Biochemist: A tryptophan stands out among the acidic and aliphatic residues at this site on the hydrogenase-1 expression protein HyaE from Terasakiella.

The target sequence is: MFSPLLESVIEREKMPVVDEAALEAFCAENDMVALLVAGDYKRVSTVNDLAVILPELVKEFKGAFAPCVASRDQEALFQGKYGFVLLPTLVFLKGNEVLGTLSGVHDWTDFISQIKEIITPAQKTDAAE

Our 64-residue minibinder starts as: DDEDEDRRERKKELIDRLLEIRKKLEEEAEDDGGDGEVMKELKKKYLKALEELEEFRREEEEED

The two are predicted to dock like this:
Amino acid sequence: MFSPLLESVIEREKMPVVDEAALEAFCAENDMVALLVAGDYKRVSTVNDLAVILPELVKEFKGAFAPCVASRDQEALFQGKYGFVLLPTLVFLKGNEVLGTLSGVHDWTDFISQIKEIITPAQKTDAAE
Amino acid sequence: DDEDEDRRERKKELIDRLLEIRKKLEEEAEDDGGDGEVMKELKKKYLKALEELEEFRREEEEED
Repeated sequence: MFSPLLESVIEREKMPVVDEAALEAFCAENDMVALLVAGDYKRVSTVNDLAVILPELVKEFKGAFAPCVASRDQEALFQGKYGFVLLPTLVFLKGNEVLGTLSGVHDWTDFISQIKEIITPAQKTDAAE
Repeated sequence: DDEDEDRRERKKELIDRLLEIRKKLEEEAEDDGGDGEVMKELKKKYLKALEELEEFRREEEEED
């Protein structure tokens, strides 16, 4: 069960709620994906903050990644698959490859900086320097 | 870069304020179970911060 706030954001933004198979299909349809693994909002209230921030991050990066939300029963699977423990977490994916994860909430500038590091392959692809 | 930079600063301020209030809400909920007068005030501040961010979001969409 998602928080009321996250549910309203999902509906407003038309974000898919995905299990593993749906995520693979979503990654096939989009160049880059940001998967929100929310957690139990009654224990991890920062999920509400990330719920309102994620659409703003998508706008800030001009739609470079498409947002989706892990169904609640799939969260443990994704934690094991992508190797993160803390919730909430954003998992950034390109073509079913994990680019990185970003756990917890951060101030806005920190979010931007860390996401840039995760999704921008400049140092990884230009090792020929 | 001009008005876009001002808009980014405004967004940053709104989000940082929301997160600051969220941290206080979590701290208060752990301390006392969430029924105190401080919790009520924090929830009001949080809701107001959400409304401000929502207004900002709507204004951005009107530009399109």

Structural biologist: None of these binders has been made or assayed; structures and outcomes alike are computed. We compare each mutant with the template, meaning the best design so far.

Biochemist: Take K11V with E26Y, in the binder's first helix. What do the old residues touch, and do the changes raise binding?

Structural biologist: The starting design has no reliable placement on the target, so its contacts are unknown. The changes lower predicted binding. The mutant is not reliably placed either, which leaves the loss unexplained.

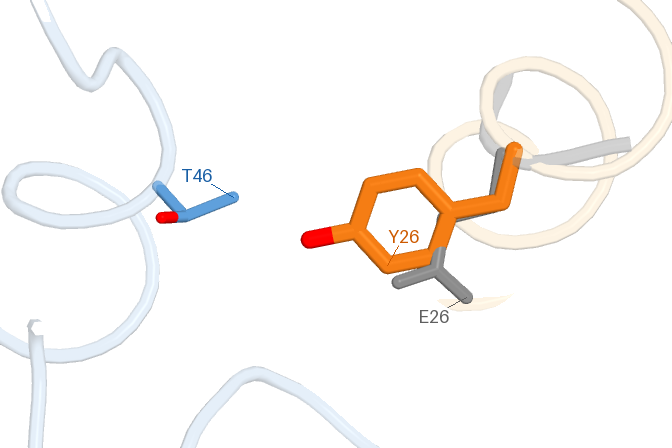
E26Y near target T46, with the old binder laid onto the new pose, the old side chain gray, the new one orange and target residues blue. Each close-up shows one of several predicted models, with close polar atoms joined by dashes; the discussion ignores those that don't recur across predictions.

Biochemist: What is expected of I15M in the first helix with E60I in the second?

Structural biologist: Binding is likely impaired. A branched side chain becomes flexible and an acid becomes hydrophobic, but with no trustworthy pose I cannot blame either.

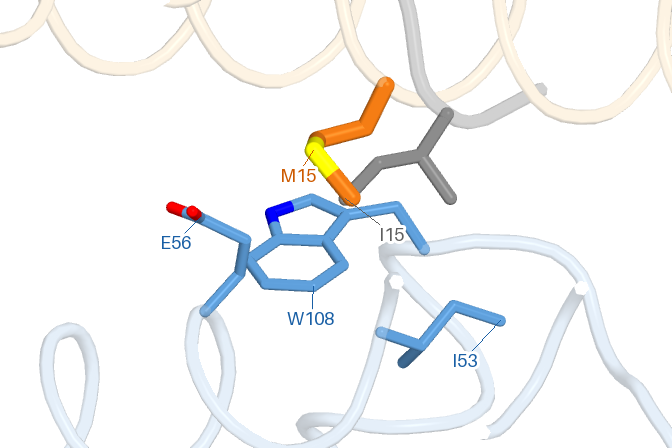
I15M beside target I53, E56 and W108.

Biochemist: Is the interaction reinforced by R8S and E54M, one in each helix?

Structural biologist: No, it is predicted to be undermined. Both changes remove a charge, and where the binder sits remains uncertain.

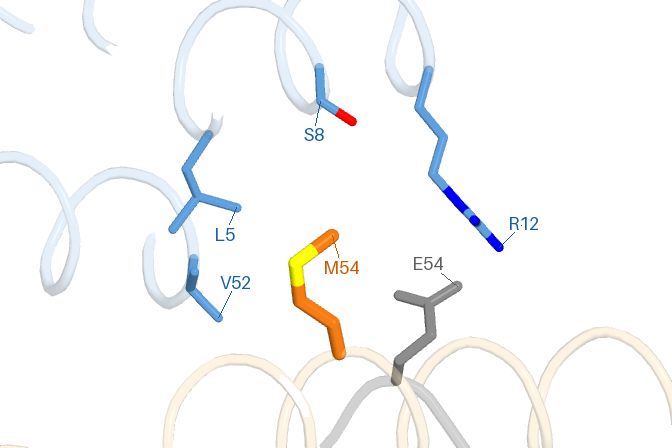
E54M with target L5, S8, R12 and V52.

Biochemist: Does binding improve with L18M and E26Q in the first helix, plus L53V in the second?

Structural biologist: No, computed binding is on a par. These fairly conservative changes leave the placement unresolved, and we keep the template.

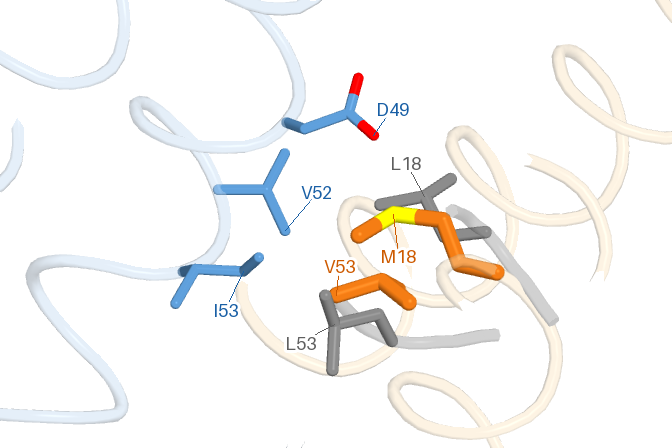
L18M and L53V near target D49, V52 and I53.

Biochemist: Do L19I and R22L, a turn apart on the first helix, help or harm?

Structural biologist: They harm predicted binding. That stretch becomes more hydrophobic, but no dependable contacts emerge to explain the result.

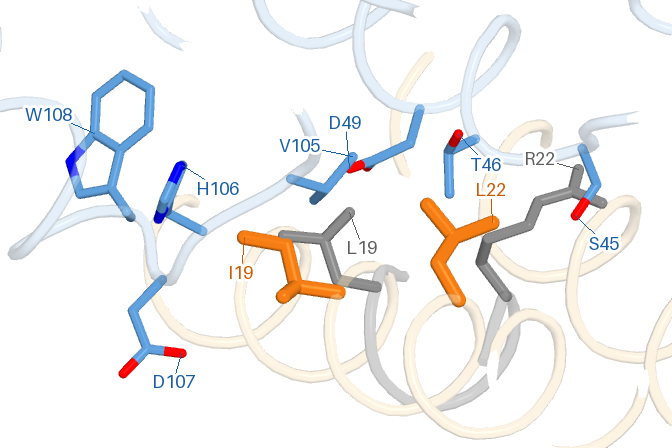
L19I and R22L with target residues including T46, D49 and V105 through W108.

Biochemist: Do I15Q, L19M and E60M raise binding?

Structural biologist: They don't; they lower it in the prediction. Glutamine makes binder position 15 polar, though without a settled pose I cannot say that is the cause.

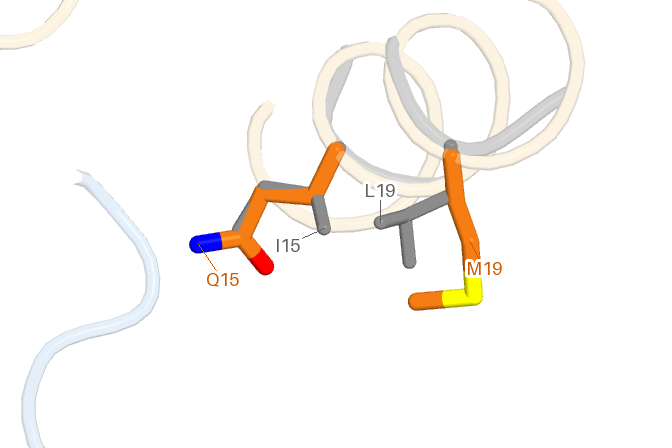
L19M and I15Q, with the old binder laid onto the new pose and no target residue close enough to draw.

Biochemist: What is the expected outcome of L19E with L50V and E54K?

Structural biologist: Likely impaired binding. The first helix gains an acid, while the second has a leucine shortened and a charge reversed. The placement is still too uncertain to interpret.

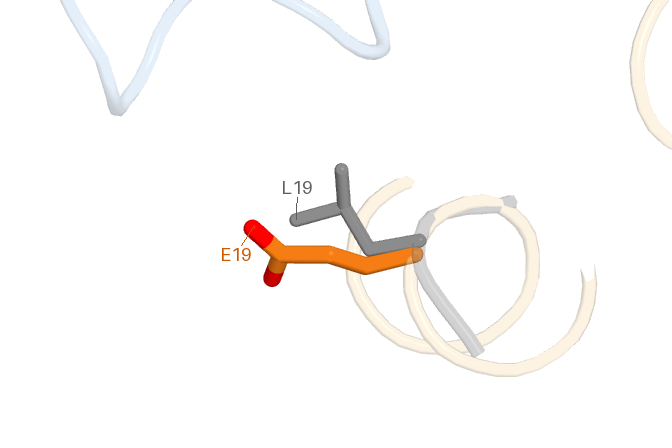
L19E, with the old binder laid onto the new pose and no target residue within drawing distance.

Biochemist: Is the interaction reinforced by L19V and L50H, replacing a leucine in each helix?

Structural biologist: Yes, it is predicted to be greatly reinforced, and this becomes the template. The binder now has a definite pose. Its V19 rests against the target loop of V105, H106 and D107, while its H50 hydrogen-bonds to target D49 and lies against V52. Histidine plausibly suits a spot where an acid adjoins a hydrophobic residue, since its ring can both pack and donate a hydrogen bond. This mutant alone cannot divide the credit, though.

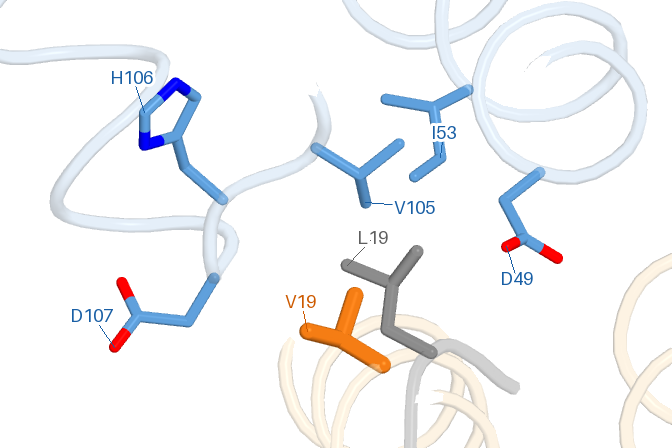
L19V with target D49, I53, V105, H106 and D107.

Biochemist: Does binding improve with L53I, E54L and R58D, all in the second helix?

Structural biologist: In the template, L53 touches target V52, E54 forms a salt bridge with target R12, and R58 has no lasting partner. Yes, predicted binding improves, and all three changes carry forward.

Binder I53 still touches V52, L54 packs against target R12 and V52 with a backbone hydrogen bond to R12, and D58 takes over the salt bridge. The arrangement may work by meeting both the arginine's charge and its aliphatic stem. Elsewhere, binder L18, H50 and F56 gain contacts with target D49, L5 and E56, respectively. Binder V19 loses its packing with target V105, as does R22 with target D49, and binder R57 no longer crowds the like charge of R12.

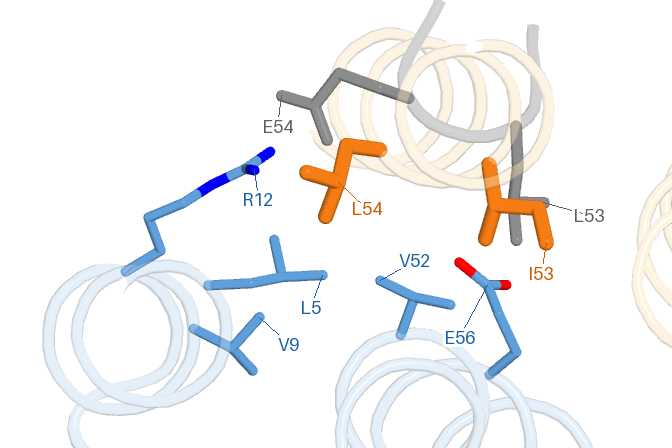
E54L and L53I among target L5, V9, R12, V52 and E56.

Biochemist: Tell me plainly whether I53A with E60R helps or harms.

Structural biologist: Binder I53 covers target V52, and binder E60 leans on target K59 while close to the like-charged E56. The pair harms predicted binding severely, and the pose becomes unreliable. Alanine may be too small to cover V52, or arginine may be repelled by K59.

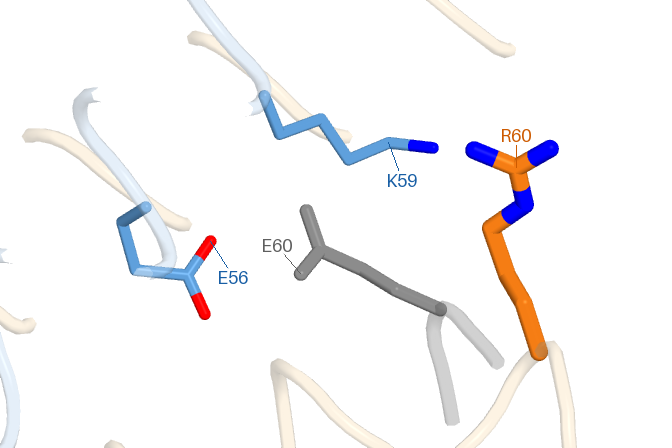
E60R near target E56 and K59, with the mutant laid onto the earlier design's pose.

Biochemist: Do D1S and K11R raise binding?

Structural biologist: Binder D1 has no regular contact. K11 touches target E56 and W108, forms salt bridges with target E56 and E60, and hydrogen-bonds to the E56 backbone. The changes do raise predicted binding, giving a new template.

R11 keeps the packing and both bridges and also reaches target K59, although the backbone bond goes, as does binder I15's contact with E56. S1 stays free, so I suspect the broad guanidinium group fits this acidic patch better, without being able to exclude a role for serine.

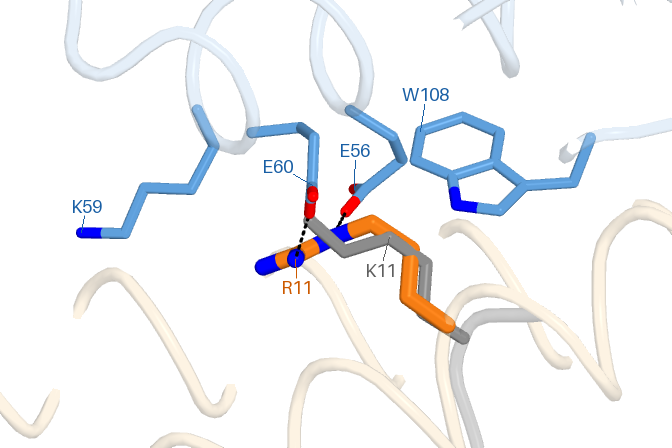
K11R with target E56, K59, E60 and W108.

Biochemist: What should we expect from I15V with G34V?

Structural biologist: Binder I15 sits against target I53 and W108, while G34, in the connecting loop, has no stable contact. Expected binding is comparable, so the template stays. V15 retains both partners, V34 finds none, and binder I53 picks up target E56. A smaller branched side chain seems sufficient at 15.

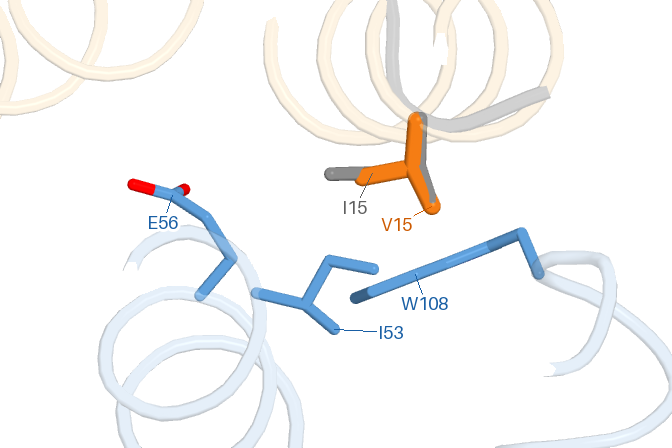
I15V beside target I53, E56 and W108.

Biochemist: Is the interaction reinforced by V19L and K40S?

Structural biologist: Binder V19 touches target H106, and K40 has no consistent partner. No, it is predicted to be left as is, and neither change is kept. L19 spreads over target D49, V105, H106 and D107, while S40 stays unengaged. Since restoring leucine has no apparent cost, H50 probably mattered more than V19 in their earlier joint gain.

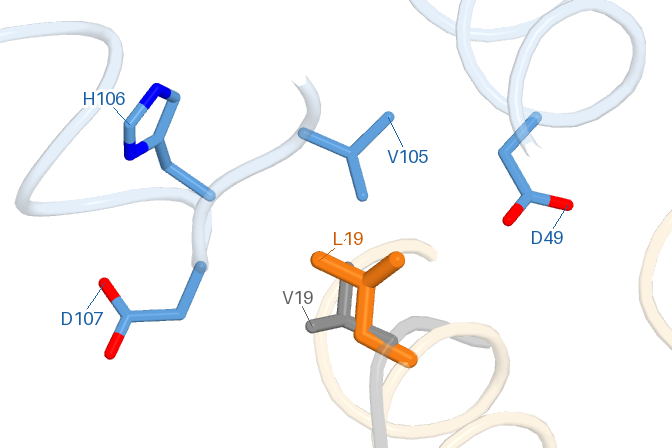
V19L with target D49, V105, H106 and D107.

Biochemist: Does the E26D, R57Y mutant bind better than the template?

Structural biologist: Binder E26 only grazes target T46, while R57 pairs with target E13 and rests on P55. No, predicted binding declines sharply. D26 makes no lasting contact. Y57 hydrogen-bonds to target E13 and lies across E13, P55, E56 and K59. That wider packing may be a poor substitute for a salt bridge, though aspartate, a weaker helix former than glutamate, could also contribute.

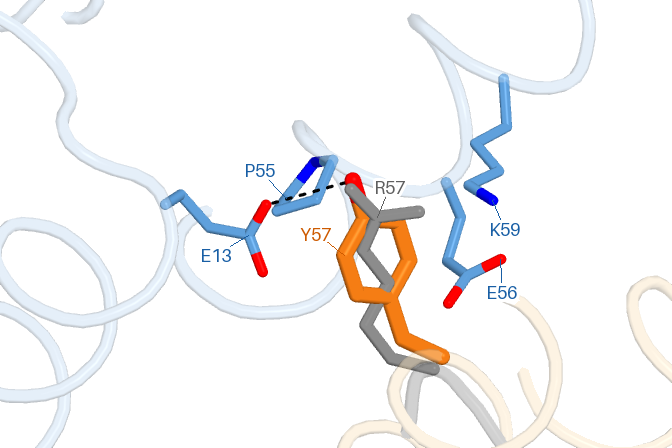
R57Y against target E13, P55, E56 and K59.

Biochemist: Do K12R, F56L and D64S help or harm?

Structural biologist: Binder K12 lies against target W108, F56 against target E56, and the terminal D64 forms a salt bridge with target K59. Together the changes harm modelled binding. The new arginine and leucine keep their predecessors' partners, but S64 loses the bridge, which is one plausible cause. Binder R57 also packs against target R12 and hydrogen-bonds to its backbone, bringing positive charges together. Binder E60 and E61 escape nearby target acids, apparently without making up the difference.

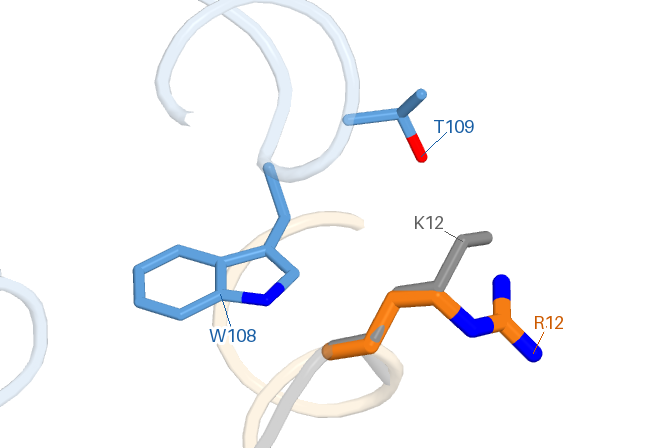
K12R beside target W108 and T109.

Biochemist: Do R11F, R22H and E26S raise binding?

Structural biologist: Binder R11 bridges to target E56 and E60 and touches K59 and W108. Binder R22 pairs with target D49 and touches T46, which binder E26 just brushes. The changes lower predicted binding a great deal, and no credible pose remains. Removing arginines that face acids is a likely reason, but I cannot assign the loss to one position.

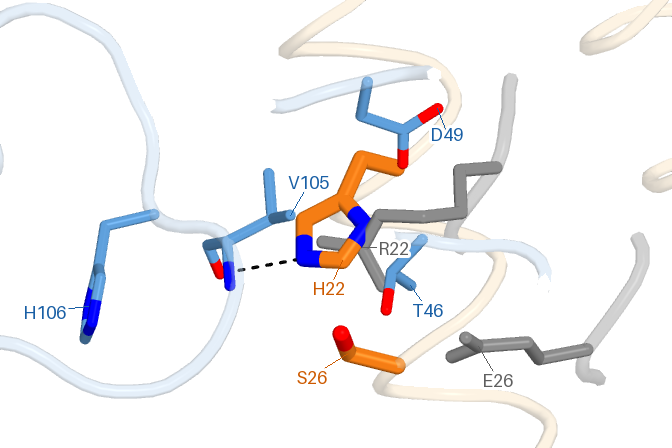
R22H and E26S near target T46, D49, V105 and H106.

Biochemist: What is the expectation for R11K with F56M?

Structural biologist: Binder R11 has the contacts just described, and F56 rests on target E56. Binding is predicted to be impaired. K11 keeps both salt bridges and W108 but misses target K59, while M56 still meets target E56. That acid also gains packing from binder I15 and a bridge from binder R57. The result fits a preference for arginine at 11, although losing the aromatic ring may matter too.

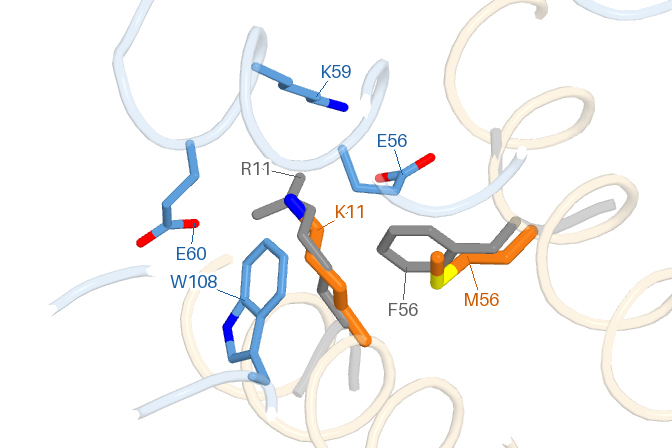
R11K and F56M with target E56, K59, E60 and W108.

Biochemist: Is the interaction reinforced by V19H and R22Y?

Structural biologist: Binder V19 touches target H106, and R22 meets target T46 and bridges to D49. No, computed binding is about the same, and the template stands. H19 contacts target V105, H106 and D107, and Y22 contacts target T46 and V105. Either the lost salt bridge is dispensable or the new packing offsets it.

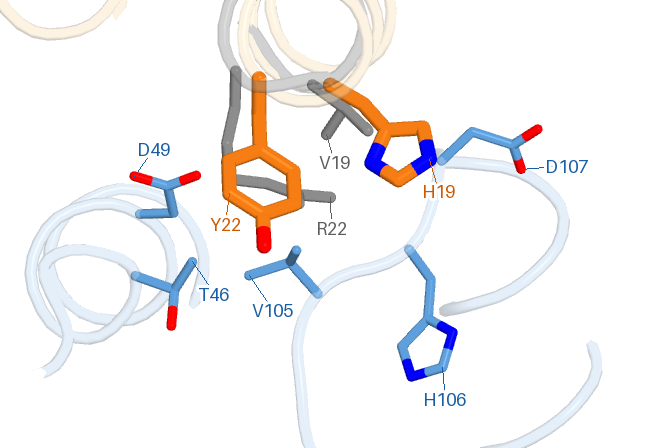
R22Y and V19H with target T46, D49, V105, H106 and D107.

Biochemist: Which design comes out best overall?

Structural biologist: The one carrying D1S, K11R, L19V, L50H, L53I, E54L and R58D. It has a confidently modelled interface and is predicted to bind far better than the start.

Its sequence is: SDEDEDRRERRKELIDRLVEIRKKLEEEAEDDGGDGEVMKELKKKYLKAHEEILEFRDEEEEED

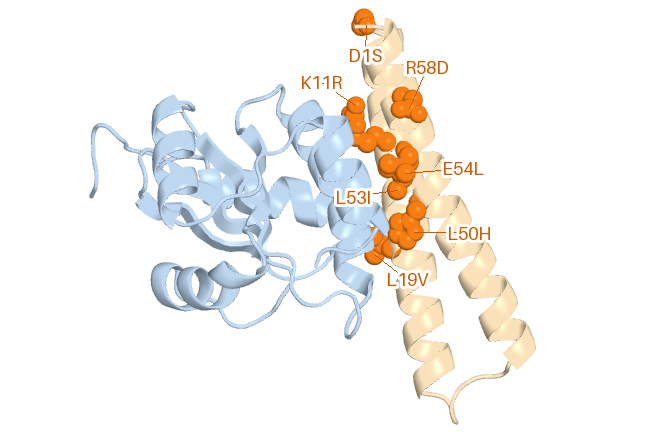
The whole final complex, with the target pale blue, the binder pale orange and side chains that differ from the start as orange spheres.

Biochemist: So what does this target want from a binder?

Structural biologist: The predictions favor two helices with a hydrophobic center and complementary charges around it, though every mutant combines changes, so individual preferences are inferred. In the center, aliphatic side chains at binder positions 15, 18, 53 and 54 cover target V52, I53 and W108. Beside them, binder H50 and Y46 offer rings that hydrogen-bond to target D49.

Around the edge, the predictions favor arginine at binder position 11 for target E56 and E60, supported by binder R8, and arginine at 57 for target E13. Acids at binder positions 58 and 64 meet target R12 and K59. Once the binder has a pose, position 19 appears to accept valine, leucine or histidine, and tyrosine at 22 is tolerated alongside that histidine.

They argue against combinations that remove the charges at binder positions 11, 57 or 64, or that shrink 53 to alanine while making 60 positive. Extra contact alone is no reason to keep a change, since the mutants with larger side chains at 19 touch more of the target with no predicted gain.